# A nanobody interface on Flavobacteriaceae TsaE

The surface covered by the binder comprised the end of a helix near the target's N-terminus, the loop following it, and neighboring residues from later in the chain. The target was the tRNA threonylcarbamoyladenosine biosynthesis protein TsaE from unclassified Flavobacteriaceae, possibly a single domain of it, and the binder was a nanobody (VHH). All structures and binding outcomes were computed, and none was tested experimentally.

Target sequence: MIYFCTMVLEYTLEEIDRVAEQLIDSFTHSIVAMSGQMGSGKTTLVQAIVSQLGSDETVSSPTFGLVHEYNIPNGKLIHMDLYRLEQQSELEQLGFDDYISTGNLCLIEWPELAAKHIQGGCHHLNIEWVNDHKRKLNFK

Starting nanobody: QVQLVESGGGLVQVGGSLRLSCVVSGSNFSVNTVGWYRQAPGKRREMVADIDKDGDTEYAGSVKGRFTISRDNAKKTSYLQMNNVKPEDTGVYYCRLQGFRDYWGQGTQVTVSS

In silico complex, binder last:
């Protein structure tokens, strides 16, 4: 079995807009499952993606709201942070399946609780801290 | 980078036919809708036709029955077959790939001579 569209690269903050553009051009699923340690730069990369898609909205962590929606020219971008959720019932109360079924771009931080919900097709985006100036991503 | 290159434009007599091509360099071609738009001088860019990932098509009323859009996912190419052209079909024709962001070609000129 051969996997296609795998991307592995290192980047700095100065390069993040270019990296976001490369990711956007590579999306063939609307769902992006983002993993990485706390402080690895997941939300910072989401900020770059929102900006590159043409939104003027300021991106903030959805920690308290769990879900932030941003308008983009071709629909919406849904940014979720599931870090604080512990049980499947909380995903159901959030209406998780409704968000991911719309075809809007969904960027999901801490996606582990939702793994069964997104098995039907998603990208996996892992971000590793390398040093204070550099991150490494693996996108598939 | 996703790039779109149109070709096949030119001069065509009223009632004639012309086939436009749009070649897309990008892995996201087959999952996205491809559209053809046109712009006459002094007018807004208007939709002519589109074709979604499943092959379902939509046409502007002014070209329905005369133009046919198609796609070939293996070649990452969309075609616009223009039959029975009219003077009002004159303009620059643009290809659009409708992903999470829009991708546009540079356009190809079609001029219908009477």
């Amino acid at each position: 079995m051969i996997y296609f569209c795998t991307m592995v690269l290192e980047y700095t903050l100065e390069e993040i807009d270019r990296v976001a553009e490369q990711l956007i051009d590579s999306f063939t699923h609307s769902i992006v499952a983002m993993s990485g340690q706390m402080g690895s730069g997941k939300t910072t990369l989401v900020q770059a993606i929102v900006s590159q898609l043409g939104s003027d909205e300021t991106v903030s962590s959805p920690t308290f709201g769990l879900v932030h929606e941003y308008n983009i020219p071709n629909g919406k971008l849904i940014h979720m942070d599931l870090y604080r959720l512990e049980q499947q019932s909380e995903l159901e109360q959030l209406g998780f399946d409704d968000y991911i079924s719309t075809g809007n771009l969904c960027l999901i931080e801490w996606p582990e609780l939702a793994a069964k919900h997104i098995q039907g097709g998603c990208h996996h985006l892992n971000i590793e801290w390398v040093n204070d100036h550099k991150r490494k991503l693996n996108f598939k | 980078q996703v790039q779109l290159v149109e070709s096949g434009g030119g001069l065509v007599q009223v009632g004639g036919s012309l086939r436009l091509s749009c070649v897309v360099s990008g892995s996201n071609f087959s999952v996205n809708t491809v559209g053809w738009y046109r712009q006459a001088p002094g007018k807004r860019r208007e939709m002519v036709a589109d074709i979604d990932k499943d092959g379902d098509t939509e046409y502007a009323g002014s070209v329905k029955g005369r133009f046919t859009i198609s796609r070939d996912n293996a070649k990452k190419t969309s075609y616009l077959q223009m039959n029975n052209v009219k003077p009002e079909d004159t303009g620059v024709y643009y290809c659009r790939l409708q992903g999470f962001r829009d991708y546009w070609g540079q356009g190809t000129q079609v001029t219908v001579s009477s």

Numbering runs sequentially along each chain rather than by an antibody scheme. All edits were in the binder, and each design was compared with the parent sequence, meaning the best design up to that point.

## The aromatic residues of CDR3

The first design carried Phe100→Thr, and its predicted effect was strongly unfavorable for binding. The phenyl ring had rested against target Phe27, His29, Ser30 and Leu105, whereas the variant could not be placed reliably. Threonine was probably too small and polar to cover this partly hydrophobic patch.

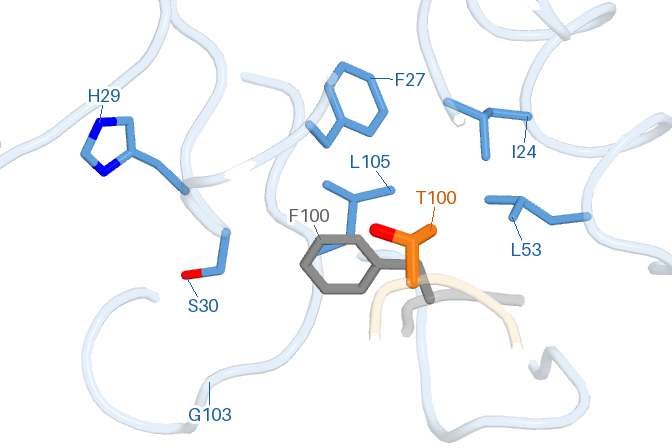
Phe100→Thr near target Phe27, His29, Ser30 and Leu105, with the old side chain in gray, the new one in orange and target residues in blue. Dashes in these pictures mark polar contacts in a single prediction; some don't hold up in repeat predictions, and the text doesn't count them.

Binding-wise, the Tyr103→Phe variant was predicted to be severely impaired. Tyr103 had both lain against target Asp25 and hydrogen-bonded to it, and the variant found no dependable placement. Because the edit removed only the hydroxyl, that hydrogen bond was the likely loss.

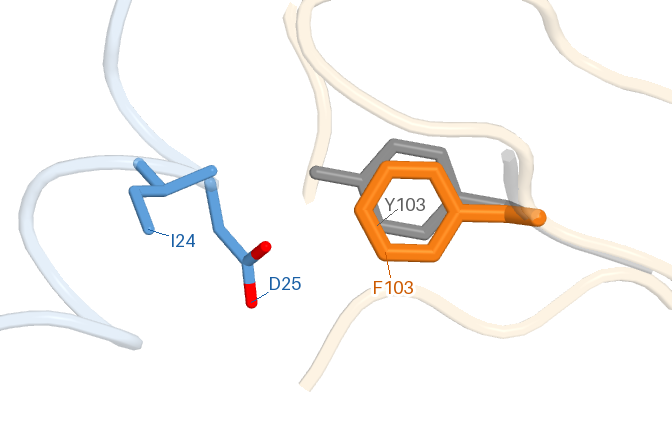
Tyr103→Phe, overlaid on the earlier pose, beside target Ile24 and Asp25.

For Phe100→Tyr with Asp102→Leu, predicted binding was much lower, and the binder's position became uncertain. The pair added a hydroxyl to the ring facing target Phe27 and Leu105, and put a nonpolar side chain where Asp102 had hydrogen-bonded to target Asn74. Either edit could have been responsible.

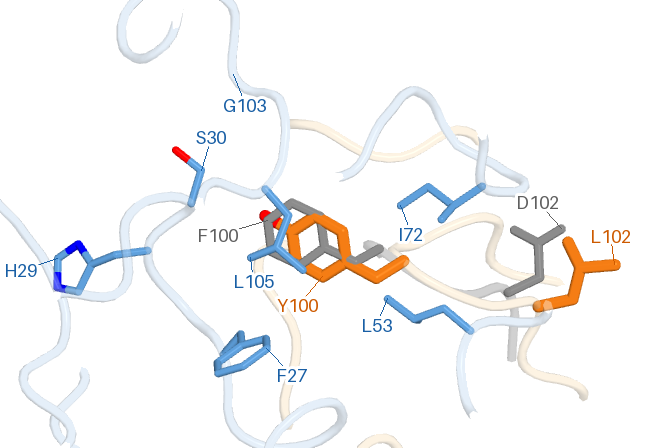
Phe100→Tyr and Asp102→Leu, with target Phe27, His29, Ile72 and Leu105.

## CDR1 and CDR3 along the target helix and loop

Combining Asn28→Gly with Arg101→Leu was strongly unfavorable for predicted binding. Binder Asn28 had only grazed the target, while Arg101 had formed a salt bridge with target Glu21 and leaned on Ile24. No reliable complex emerged. The lost charge was a plausible cause, although glycine could also have loosened CDR1.

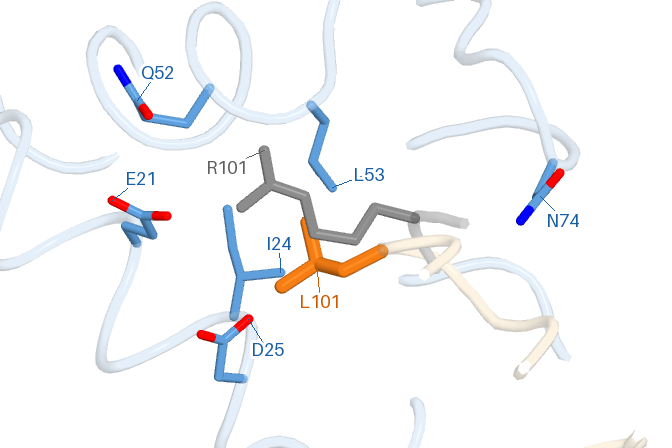
Arg101→Leu, overlaid on the earlier pose, near target Glu21, Ile24 and Asp25.

The Gly99→Asn variant was impaired in modelled binding. Position 99 kept its backbone hydrogen bond to target Asn74, and binder Asn28 gained contact with target Thr28. The new amide side chain found no partner, but the contacts did not otherwise explain the decline.

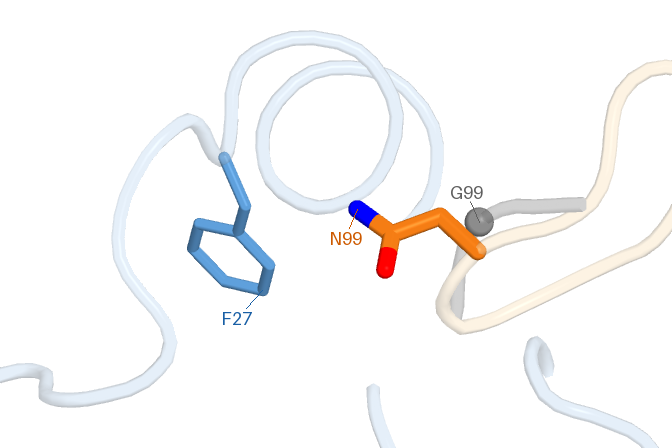
Gly99→Asn beside target Phe27.

For Asn28→Ile with Asp102→Thr, predicted binding was higher. Where the asparagine had brushed target Asp25, Phe27 and Thr28, isoleucine settled against Ser26. Thr102 preserved the hydrogen bond to target Asn74, so that bond did not require a charge. Closer CDR1 packing or one less carboxylate near an acidic helix may have helped, but the edits were not separated. Both entered the parent sequence.

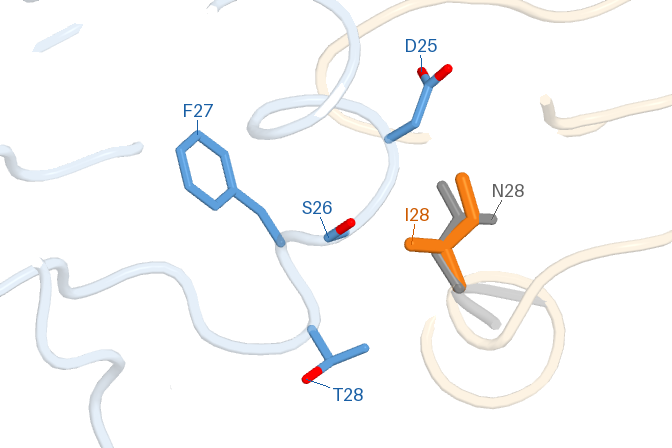
Asn28→Ile with target Asp25, Ser26, Phe27 and Thr28.

The next edit, Gly99→Arg, had a favorable predicted effect on binding. The backbone hydrogen bond to target Asn74 persisted, and arginine added one to the backbone of target Thr28. Its long, flexible side chain apparently reached an acceptor that the shorter asparagine had not. Arg99 joined Ile28 and Thr102 in the parent sequence.

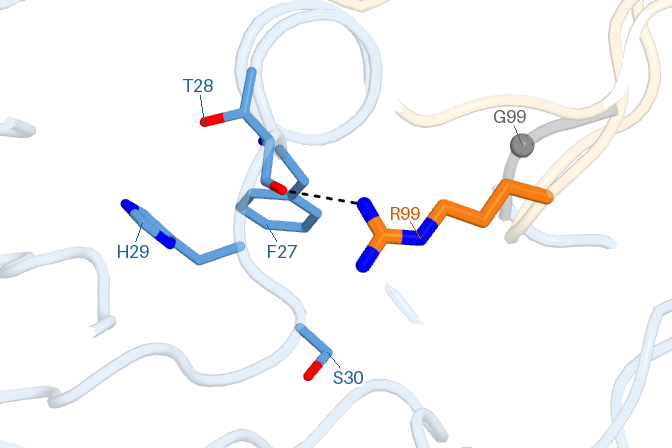
Gly99→Arg beside the target loop from Phe27 to Ser30.

A variant with Ile28→Val and Phe100→Tyr was predicted to bind far more poorly. Valine still met target Ser26. Tyr100 kept contact with target Ser30 and Leu105 but left Phe27, instead touching Asn104 and hydrogen-bonding to the Gly103 backbone and, through its own backbone, to Asn74. Binder Gln98 also engaged Asn74. These additional polar contacts may not have compensated for leaving Phe27, though a contribution from the smaller valine could not be excluded. The parent sequence was retained.

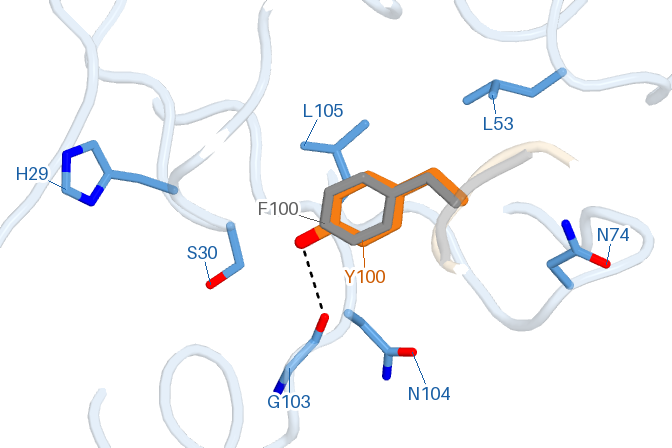
Phe100→Tyr among target Ser30, Asn74, Gly103, Asn104 and Leu105.

## CDR2

For Asp56→Ser, predicted binding was essentially steady. Neither residue made lasting contact with the target, which probably explained why removing the charge mattered so little. The edit was not carried forward.

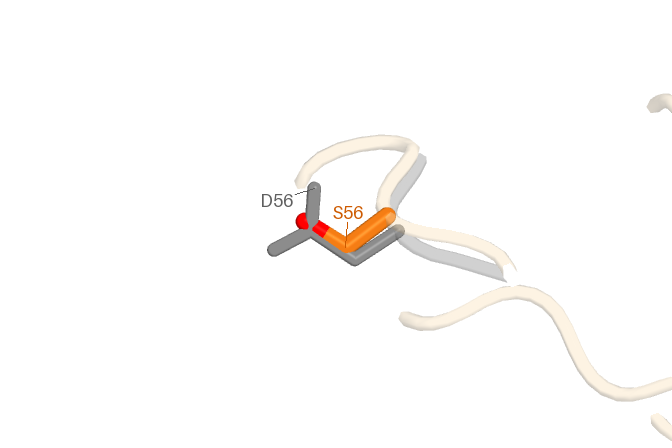
Asp56→Ser, with no target residue close enough to be drawn.

Lys53→Val was approximately neutral for computed binding. This position also lacked a persistent target contact, whether it held a long cation or a short hydrophobic group. The parent sequence kept Lys53.

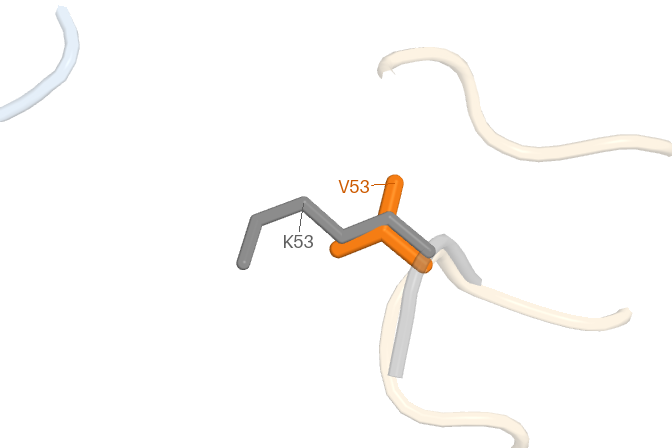
Lys53→Val, with no target residue near enough to appear.

## The target loop from Phe27 to Ser30

Binding-wise, the Phe100→Ser variant was severely impaired in the prediction. The parent's ring had covered target Phe27, Ser30 and Leu105, and with serine no dependable binding mode was found. Like threonine, it presumably offered too little nonpolar surface.

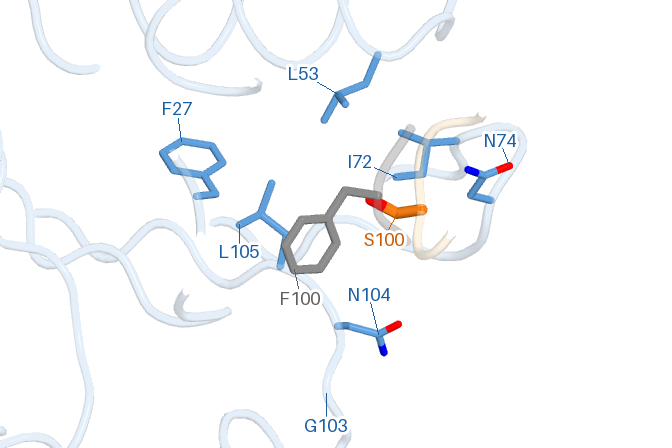
Phe100→Ser, overlaid on the earlier pose, near target Phe27, Ile72 and Leu105.

For Val31→Leu in CDR1, modelled binding was much lower. Leucine touched target Thr28 as valine had, and binder Gln98 gained contact with target Asn74. However, binder Ile28 left target Ser26, and Arg101 lost a hydrogen bond it had been making to the target Gln52 backbone. The larger side chain may have nudged both loops out of register.

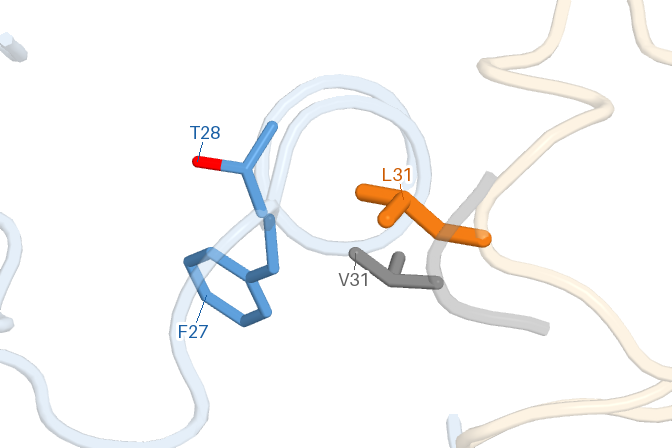
Val31→Leu beside target Phe27 and Thr28.

Together, Ile28→Leu and Arg99→Ile were strongly unfavorable for predicted binding, and the nanobody shifted on the target. Leu28 lay against target Thr28, His29 and Ser30 instead of Ser26. Ile99 lost the arginine's hydrogen bonds and only skimmed target Asn74 and Gly103.

Binder Ser27 gained hydrogen bonds to target Thr28 and His29, and Val31 reached target Gly103. Meanwhile, binder Val2, Phe100 and Thr102 lost their contacts with target Asp25, Ser30 and Asn74, respectively. The new CDR1 contacts seemed a poor exchange for these, but neither edit could be singled out.

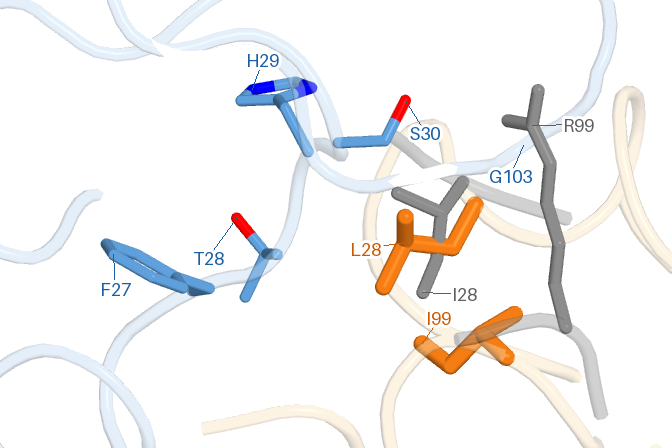
Ile28→Leu and Arg99→Ile, with the old binder overlaid on the new pose, near target Phe27, Thr28, His29, Ser30 and Gly103.

The Arg99→Tyr variant was expected to bind far more weakly. Arginine had hydrogen-bonded to target Asn74 and the Thr28 backbone, whereas the variant had no well-defined placement. A rigid ring probably could not follow the arginine's path to the loop, despite carrying a hydrogen-bond donor.

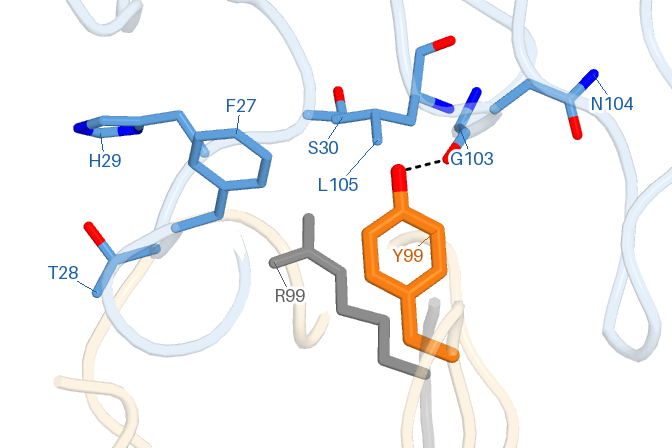
Arg99→Tyr near target Phe27, Thr28, His29 and Gly103.

## The center of CDR3

For Phe100→Thr with Arg101→Ser, predicted binding was much lower, and no reliable complex formed. In this parent sequence, Arg101 made salt bridges with target Glu21 and Asp25, and hydrogen-bonded to Asn74 and the Gln52 backbone. Serine had neither its charge nor its reach. However, Thr100 alone had been highly damaging in the starting design, so the cost of Ser101 remained unresolved.

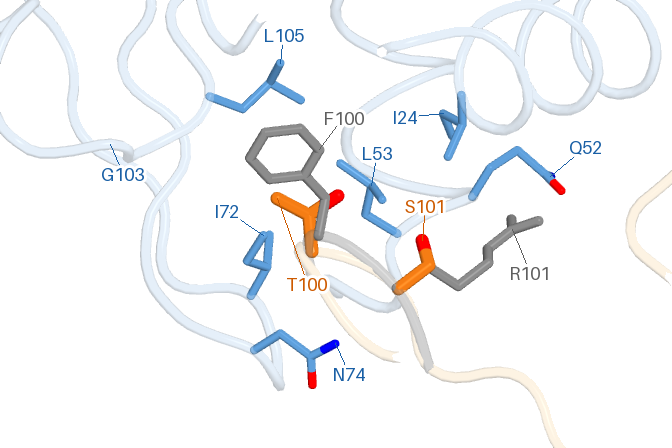
Phe100→Thr and Arg101→Ser, overlaid on the earlier pose, near target Ile24, Gln52, Asn74 and Leu105.

Pairing Phe100→Asn with Arg101→His was likewise strongly unfavorable for computed binding, leaving the pose uncertain. An amide replaced the ring on target Phe27 and Leu105. Histidine, shorter than arginine and mostly neutral, was unlikely to sustain the salt bridges to target Glu21 and Asp25.

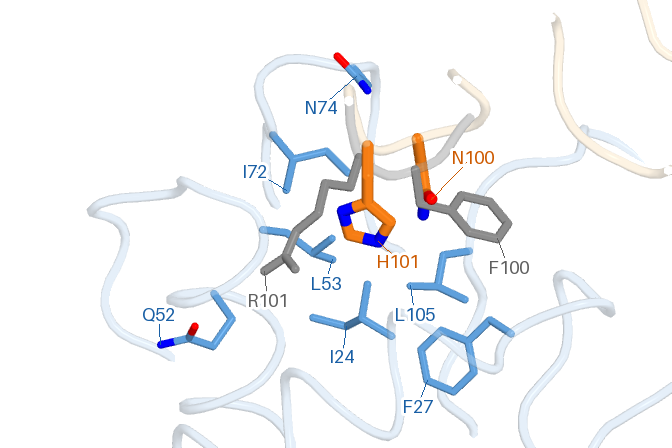
Phe100→Asn and Arg101→His, overlaid on the earlier pose, near target Phe27, Gln52, Asn74 and Leu105.

With Phe100→Asn alone, predicted binding was severely impaired. Again the binder could not be placed with confidence, even with Arg101 present. Replacing the ring that met target Phe27, Ser30 and Leu105 was therefore sufficient to account for the preceding result.

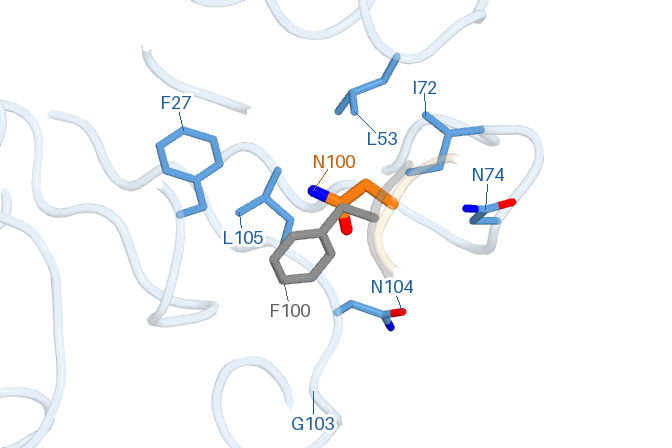
Phe100→Asn, overlaid on the earlier pose, near target Phe27, Asn74 and Leu105.

## CDR1 beside the helix end

For Ser27→Thr, predicted binding was much lower. Serine had only lightly touched target Asp25, Ser26 and Thr28, whereas threonine hydrogen-bonded to the Asp25 backbone. Binder Ile28 gained contact with target Thr28, and Gln98 with target Asn74. These gains did not explain the decline, and the edit was not kept.

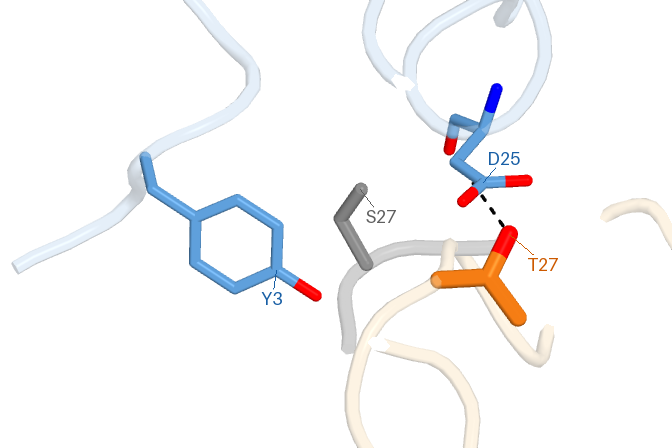
Ser27→Thr, with the old binder overlaid on the new pose, near target Tyr3 and Asp25.

## The final interface

The best design overall carried Asn28→Ile, Gly99→Arg and Asp102→Thr. It was predicted to bind better than the starting nanobody, with moderate confidence in the modelled interface.

Final nanobody: QVQLVESGGGLVQVGGSLRLSCVVSGSIFSVNTVGWYRQAPGKRREMVADIDKDGDTEYAGSVKGRFTISRDNAKKTSYLQMNNVKPEDTGVYYCRLQRFRTYWGQGTQVTVSS

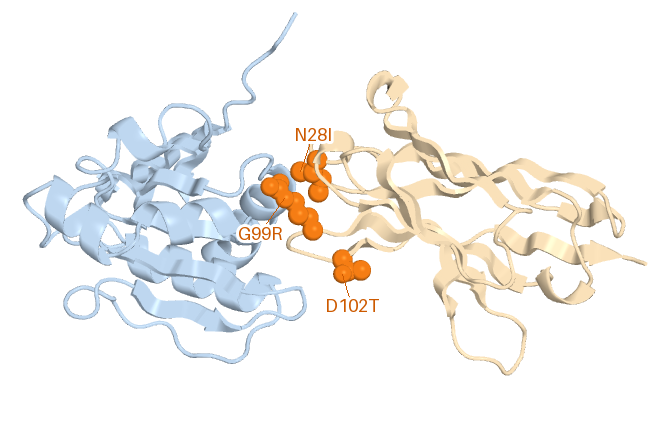
The final complex, with the target in pale blue, the binder in pale orange and side chains that differ from the start as orange spheres.

The predictions favored an interface carried mainly by CDR3. Phenylalanine at binder position 100 suited target Phe27, Ser30 and Leu105. Toward the acidic helix, the models favored Tyr103, with its hydroxyl available to target Asp25, and Arg101, pairing with Glu21 and Asp25, although position 101 was never edited alone. Position 99 did best with a long, flexible donor reaching the target Thr28 backbone, and position 102 with a small polar residue bonding to target Asn74.

Around this core, the favored arrangement placed binder Val2 on target Asp25, Ile28 on Ser26 and the compact Val31 on Thr28. The CDR2 edits made little difference. The predictions argued against small polar residues at binder position 100, phenylalanine at 103, asparagine or tyrosine at 99, and even one extra carbon at 27 or 31. Additional hydrogen bonds alone were no sign of better predicted binding.